User: The target is the fetuin-A-type cystatin domain of antihemorrhagic factor HSF from Protobothrops flavoviridis: RNCSKCPILLPPNNPHVVDSVEYVLNKHNEKLSGHIYEVLEISRGQHKYEPEAYYLEFVIVEINCTAQEAHDDHHQCHPYTAGEDHIAFCRSTVFRSHASLEKPKDEKFESNCV

The starting binder is a nanobody: EVQLVESGGGLVQAGGSLRLFCAASGFTVSEAHSAWLRQAPGKRREWVAMILSRGKTLYADSVKDRFTISRDNAKNTVSLQMNSLKPEDTAIYFCAAVDFDPDDPLGQSLHWGQGTQVTVSS

Folding the sequences together gives this model.
Amino acid sequence: RNCSKCPILLPPNNPHVVDSVEYVLNKHNEKLSGHIYEVLEISRGQHKYEPEAYYLEFVIVEINCTAQEAHDDHHQCHPYTAGEDHIAFCRSTVFRSHASLEKPKDEKFESNCV
Amino acid sequence: EVQLVESGGGLVQAGGSLRLFCAASGFTVSEAHSAWLRQAPGKRREWVAMILSRGKTLYADSVKDRFTISRDNAKNTVSLQMNSLKPEDTAIYFCAAVDFDPDDPLGQSLHWGQGTQVTVSS
């Protein structure tokens, strides 16, 4: 492939991929008044140098906790195991305005979950 | 053109087994999330089993340990082995998949097959 600025595939366990997925998920959960989601699988991650961005594919599952309950060390949270409404398949793009080695903070992002 | 075509449905006695097949065209099952869902008469469609793009499998509690989802990347098919069938498993079974648009980083589409009838008699 002869494209020096095309997205480059990264392993799903790459720290920047993981941090980017967690960033998007945290933003998603902040909007919820009810039960929140956790990552079930990071399916794919890509990095583009210019303009810098991470392209993410991941799957999330609803857990039986609100954000407040999930912060309680004594509260146990479990993923829902039934019903298609509890699992979502997401593609997201996180745009980087800071050094790419740092965790995302106040970054612009776009998401589509189905 | 994306197509999902189910086969393998039929009539079976309680306690019996069936294997459903879903032939996919227009995308590669090894790179997609795939699922089997079912809809019984008068009920909402519910998911039964999923196989995620990286190979993780998930099952509804009602079918866990009785049903097995798998895929054959060489034949580009997804299958559902159904054992120890019960009358309440009677439904139209649908194959579904999430296909990713390679030209749109946010693009994805959910595709459905036409369904195959499974009837479990007592």
């Amino acid at each position: 492939r002869n494209c020096s600025k095309c997205p480059i595939l990264l392993p799903p366990n790459n720290p920047h991929v993981v941090d980017s997925v967690e960033y998007v998920l945290n933003k998603h959960n902040e909007k919820l008044s009810g039960h929140i989601y956790e990552v079930l699988e990071i399916s794919r991650g890509q990095h583009k140098y210019e303009p810098e961005a991470y392209y993410l594919e991941f799957v999330i599952v609803e857990i039986n906790c609100t954000a407040q309950e999930a912060h309680d060390d004594h509260h146990q949270c479990h993923p829902y195991t039934a019903g298609e409404d509890h699992i979502a398949f997401c593609r997201s793009t996180v745009f980087r305005s800071h050094a790419s080695l740092e965790k995302p903070k106040d970054e612009k992002f776009e998401s589509n979950c189905v | 053109e994306v197509q999902l075509v189910e086969s393998g449905g039929g009539l079976v006695q309680a306690g019996g087994s069936l294997r459903l097949f879903c032939a996919a065209s227009g995308f590669t099952v090894s790179e997609a999330h795939s699922a089997w869902l079912r809809q019984a008469p008068g009920k909402r469609r519910e998911w039964v089993a999923m196989i995620l793009s990286r190979g993780k499998t998930l099952y509804a509690d009602s079918v866990k340990d009785r049903f097995t989802i798998s895929r054959d990347n060489a034949k580009n098919t997804v299958s559902l082995q159904m054992n120890s069938l019960k009358p309440e498993d009677t439904a139209i079974y649908f194959c579904a998949a999430v296909d990713f648009d390679p030209d749109d980083p946010l693009g994805q589409s959910l595709h459905w097959g036409q369904g195959t009838q499974v009837t479990v008699s007592s």

Where do they meet?

Model: The nanobody covers target strands bearing E41, E57, F89, R91 and N112, while its framework meets the target's A82 to D85. Numbering is sequential along each chain, not by an antibody scheme. All structures and outcomes here are predicted, and none is measured.

User: What happens with the binder swaps H33->V, K56->V and F100->H together?

Model: H33 in CDR1 touches target V59 and F89, K56 in CDR2 grazes L40 and E41, and F100 in CDR3 rests against E57 and R91. This design ranks far lower than the start. It has no reliable predicted placement, and no single swap can be blamed.

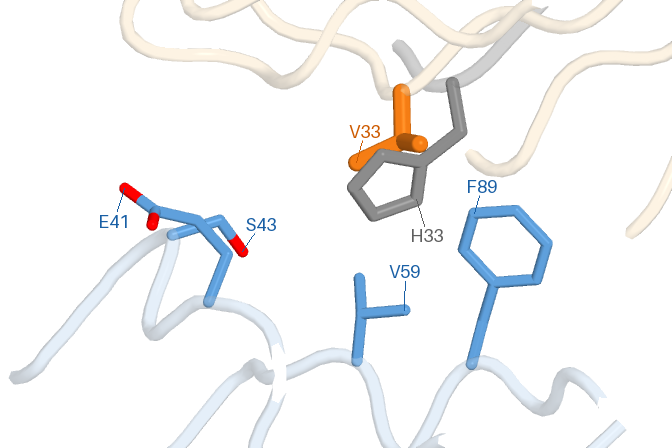
H33->V near target E41, S43, V59 and F89, with the old side chain gray, the new one orange and target residues blue. These views use one predicted model apiece and draw its polar contacts as dashes; the text follows the consensus of the predictions, so the two can differ.

User: And D104->E?

Model: D104 in CDR3 hydrogen-bonds to target R91 through its backbone. The design ranks level with the start, which stays. Glutamate keeps that bond, which probably depends little on side-chain length.

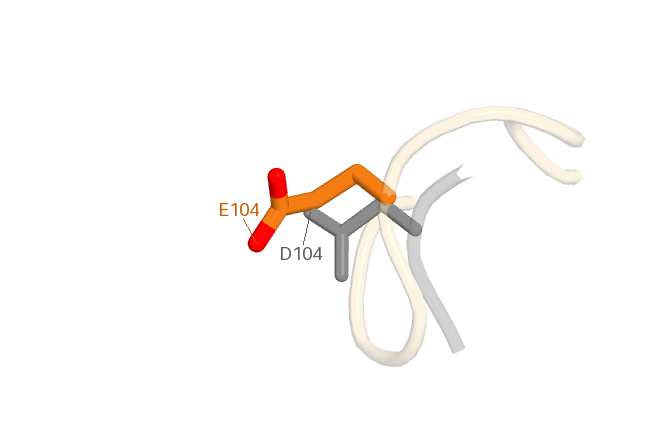
D104->E, with no target residue close enough to draw.

User: What about L52->D?

Model: L52 in CDR2 lies against target E41. The swap is computed to be strongly unfavorable. No dependable pose emerges, plausibly because a negative charge replaces a hydrophobic side chain beside an acidic residue.

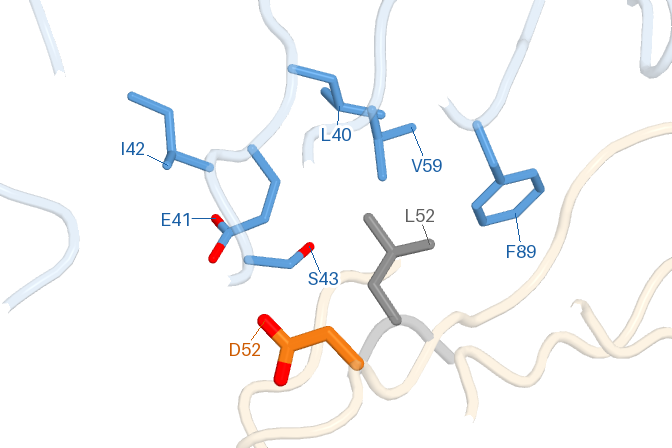
L52->D with target L40, E41, I42, S43, V59 and F89.

User: How does S53->M fare?

Model: S53 in CDR2 only brushes target E41 and S43. This design ranks far higher and becomes the best design so far. Methionine reaches target S43 and R44, and the backbone of binder R54 bonds to E41. Its longer reach may outweigh the loss of a salt bridge from binder R44 to target D85.

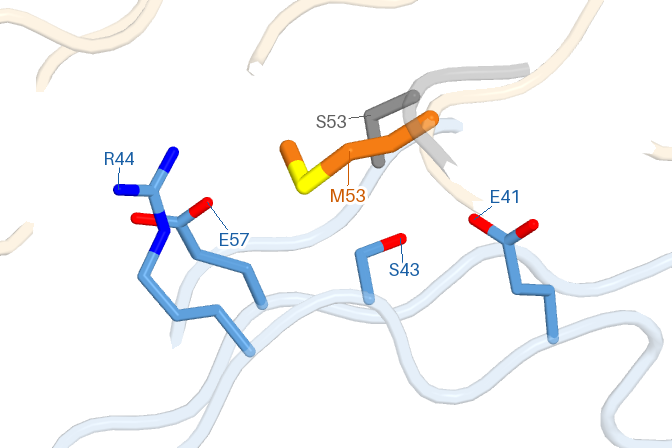
S53->M with target E41, S43, R44 and E57.

User: From there, M53->F?

Model: M53 sits against target S43 and R44. The ranking hardly moves, so methionine stays. Phenylalanine covers the same residues, suggesting either hydrophobic shape serves. An added salt bridge from binder E31 to target R44 brings no evident gain.

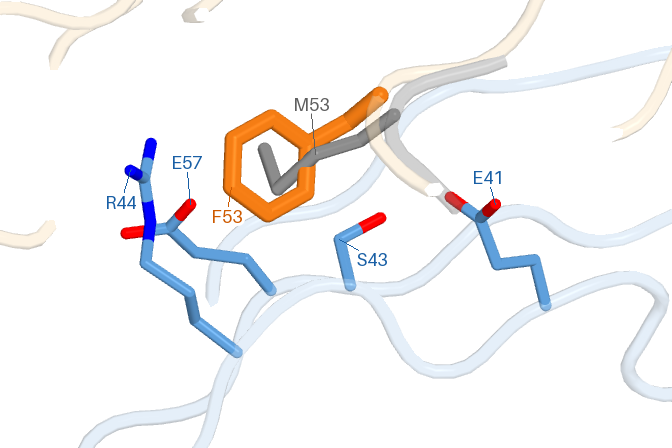
M53->F with target E41, S43, R44 and E57.

User: What does D99->V do?

Model: D99 in CDR3 has no persistent contact with the target. The swap is computed to be favorable and is carried forward. Valine has no such contact either, so the contacts leave the gain unexplained.

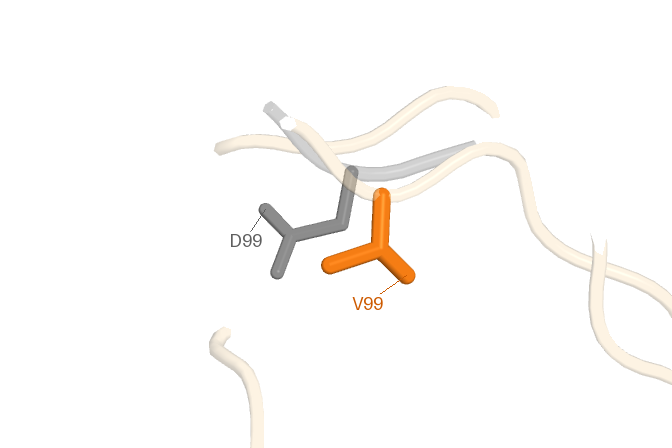
D99->V, with no target residue near enough to show.

User: What about M53->N, R54->G and Q108->V together?

Model: M53 touches target S43. R54 lies against target P12, E41 and S43, with a backbone bond to E41. Q108 in CDR3 hydrogen-bonds to the target backbone at F89 and N112 and touches F89, R91 and V114. The combination ranks higher and is now the best design so far.

N53 hydrogen-bonds to target E57, G54 makes no lasting contact, and V108 nestles against R91, N112 and V114. In the framework, binder L37 and R45 engage target E84, and binder R44 regains its salt bridge to D85. Smaller side chains may let the nanobody settle differently, but no swap can be credited alone.

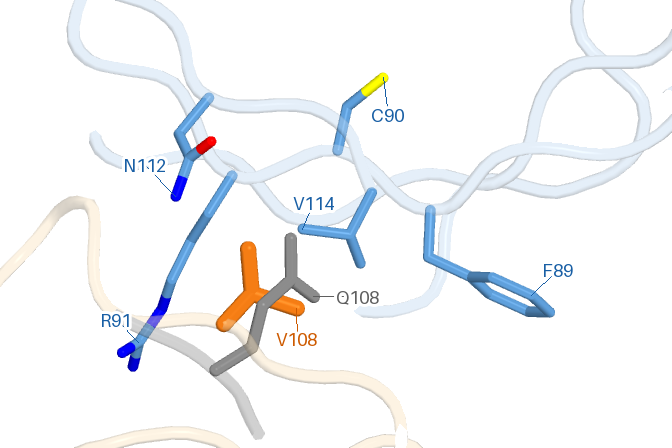
Q108->V with target F89, C90, R91, N112 and V114.

User: And L106->W?

Model: L106 in CDR3 contacts target S92, E110 and S111, and its backbone bonds to N112. Tryptophan ranks lower. Of those partners it keeps only E110, suggesting that the bulky ring pulls the loop's backbone away from N112.

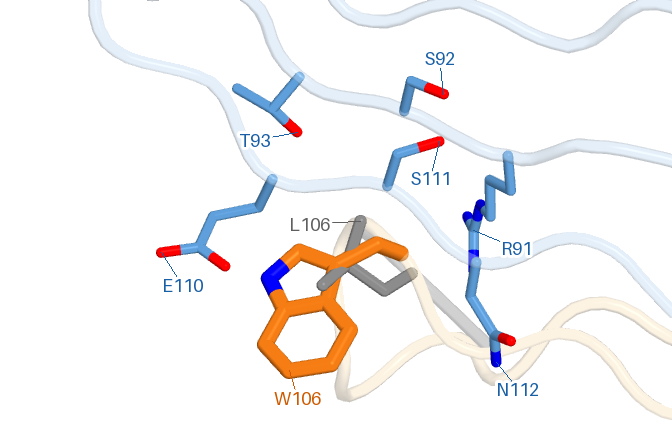
L106->W with target R91, S92, T93, E110, S111 and N112.

User: How about L106->N?

Model: This replaces the same leucine, against target S92, E110 and S111. The swap is computed to be about neutral, and leucine stays. Asparagine preserves the backbone bond to target N112 and hydrogen-bonds to T93 and E110. Fit seems to matter more here than hydrophobicity.

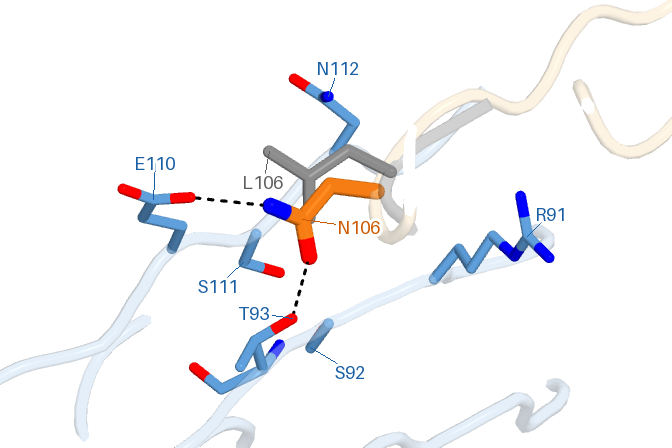
L106->N with target R91, S92, T93, E110, S111 and N112.

User: What comes of L58->M?

Model: L58 in CDR2 leans on target L40. The design ranks alongside the best design so far and is not carried forward. Methionine also meets L40, probably supplying a similar hydrophobic contact.

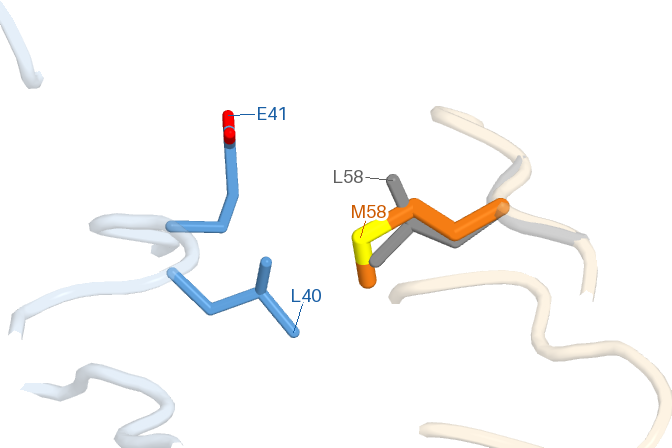
L58->M with target L40 and E41.

User: And N53->H?

Model: N53 hydrogen-bonds to target E57. Histidine ranks about the same, so asparagine remains. The ring keeps that bond and also touches target S43 and R44, contacts that apparently add little in this design.

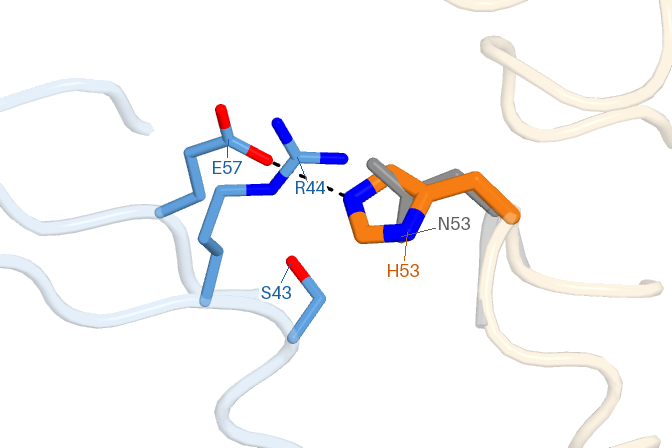
N53->H with target S43, R44 and E57.

User: What does D101->Y do?

Model: D101 in CDR3 bonds to target R91 through its backbone. The ranking is essentially unchanged, and aspartate stays. Tyrosine makes the same bond, so the side chain likely contributes little.

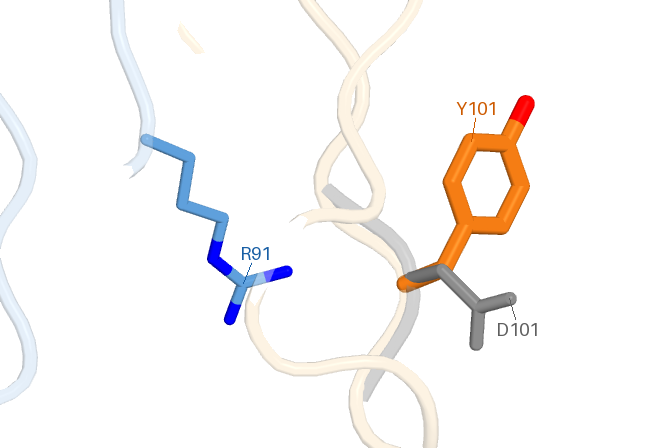
D101->Y with target R91.

User: Next door, F100->V?

Model: F100 spans target E57 and R91. This swap is computed to be unfavorable. Valine touches R91 but misses E57, and binder W47 loses its backbone bond to target A82. The short side chain probably cannot cover the surface the ring does.

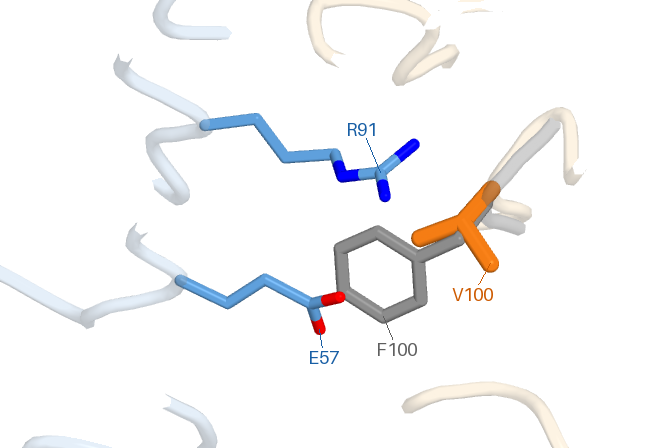
F100->V with target E57 and R91.

User: How does M50->I fare?

Model: M50 in CDR2 presses against target F89. The two designs rank about equally, and methionine is kept. Isoleucine only skims target I87 and F89, while binder L110 gains a contact with V114, which may compensate.

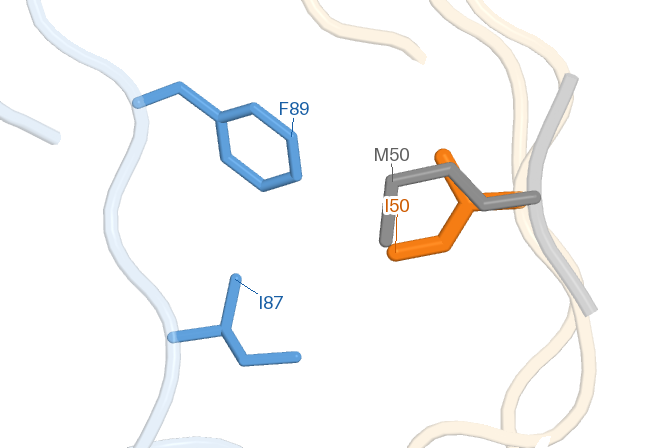
M50->I with target I87 and F89.

User: What about V108->Y?

Model: V108 sits among target R91, N112 and V114. Tyrosine ranks far lower. It adds contact with target F89 and bonds to the backbone of N112 and V114, but binder W47 loses its hold on target A82 and its bond to E84. The large ring may tilt the framework away, so local gains come at a cost elsewhere.

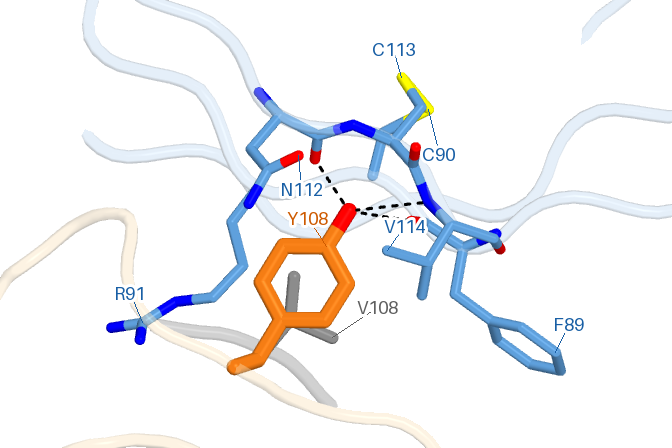
V108->Y with target F89, C90, R91, N112, C113 and V114.

User: And F100->W, P105->Y and V108->M together?

Model: In CDR3, F100 touches target E57 and R91, P105 touches Y55, and V108 touches R91, N112 and V114. The set is computed to be unfavorable. W100 loses E57, Y105 adds target R91 and L56, and M108 adds C90 and C113. Binder D101 and D104 lose their backbone bonds to R91, and K56 its salt bridge to target E41. The combined bulk may distort the loop, though the swaps cannot be judged separately.

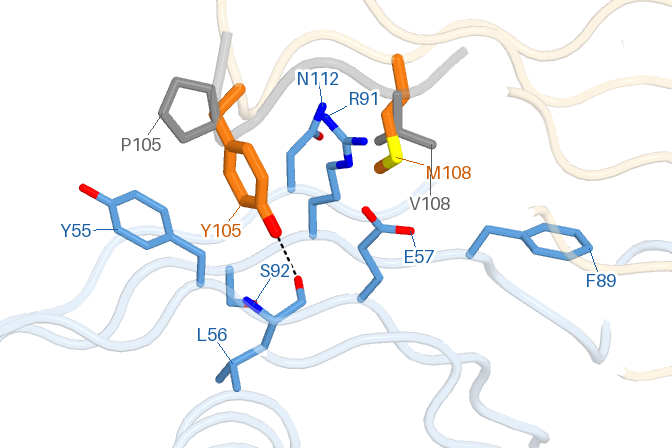
V108->M and P105->Y with target Y55, L56, E57, F89, R91, S92 and N112.

User: What happens with D101->Q?

Model: D101 offers its backbone to target R91. Glutamine is computed to be roughly neutral and is not adopted. The bond persists, as with tyrosine, again pointing to a backbone role.

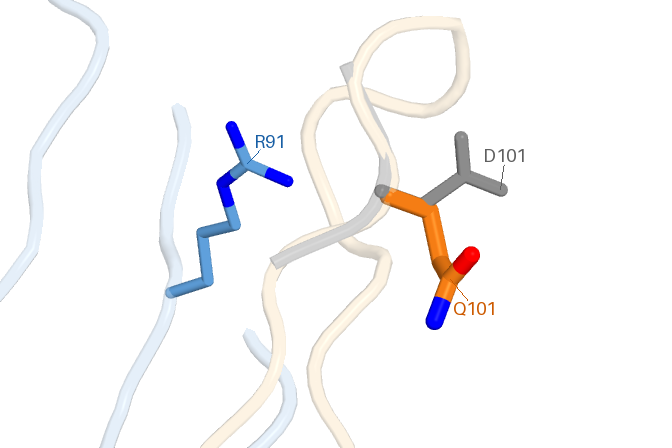
D101->Q with target R91.

User: And N53->D?

Model: N53 has its hydrogen bond to target E57. Aspartate ranks about level, so asparagine stays. The swap puts like charges close together, and binder R44 loses its salt bridge to target D85. The contacts do not explain this tolerance, but the bond to E57 seems dispensable.

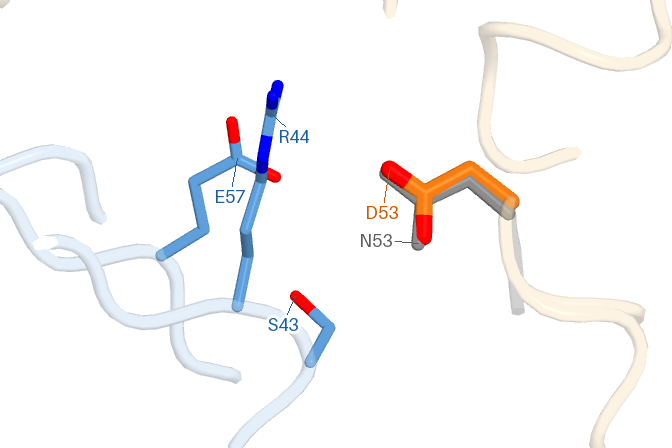
N53->D with target S43, R44 and E57.

User: Which design is best overall?

Model: It carries S53->N, R54->G, D99->V and Q108->V, and ranks far higher than the start, with a confidently predicted interface.

Its sequence is: EVQLVESGGGLVQAGGSLRLFCAASGFTVSEAHSAWLRQAPGKRREWVAMILNGGKTLYADSVKDRFTISRDNAKNTVSLQMNSLKPEDTAIYFCAAVVFDPDDPLGVSLHWGQGTQVTVSS

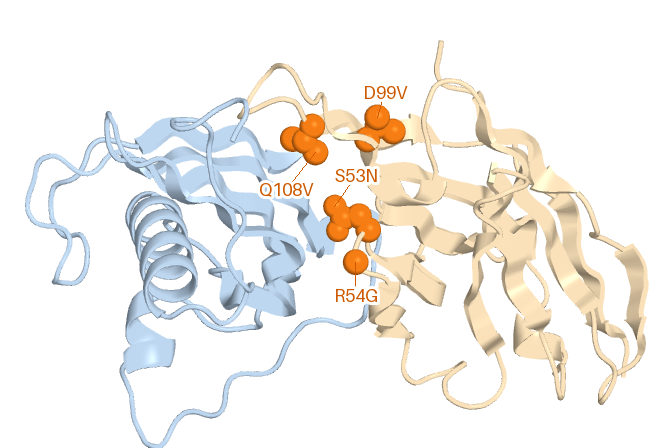
The whole final complex, with the target pale blue, the binder pale orange and side chains that differ from the start as orange spheres.

User: What does this target want from a binder?

Model: The predictions favor a CDR3 whose backbone bonds to target R91 from positions 101, 104 and 107, and to target N112 from 106. They favor phenylalanine at 100 and leucine or asparagine at 106. Compact valine suits 108, though its gain comes only alongside other swaps. Valine ranks above aspartate at 99, while 101 accepts varied side chains.

In CDR2, they favor leucine at 52, beside target E41, and accept the similar hydrophobic residues tried at 50 and 58. At 53, methionine ranks far above serine and phenylalanine matches it. Alongside G54 and V108, asparagine, histidine and aspartate rank alike there.

The things to avoid are a negative charge at 52, a small side chain at 100, and large aromatics at 106 or 108. Extra local contacts are not expected to help binding if they cost the framework, especially W47, its seat on target A82 to E84.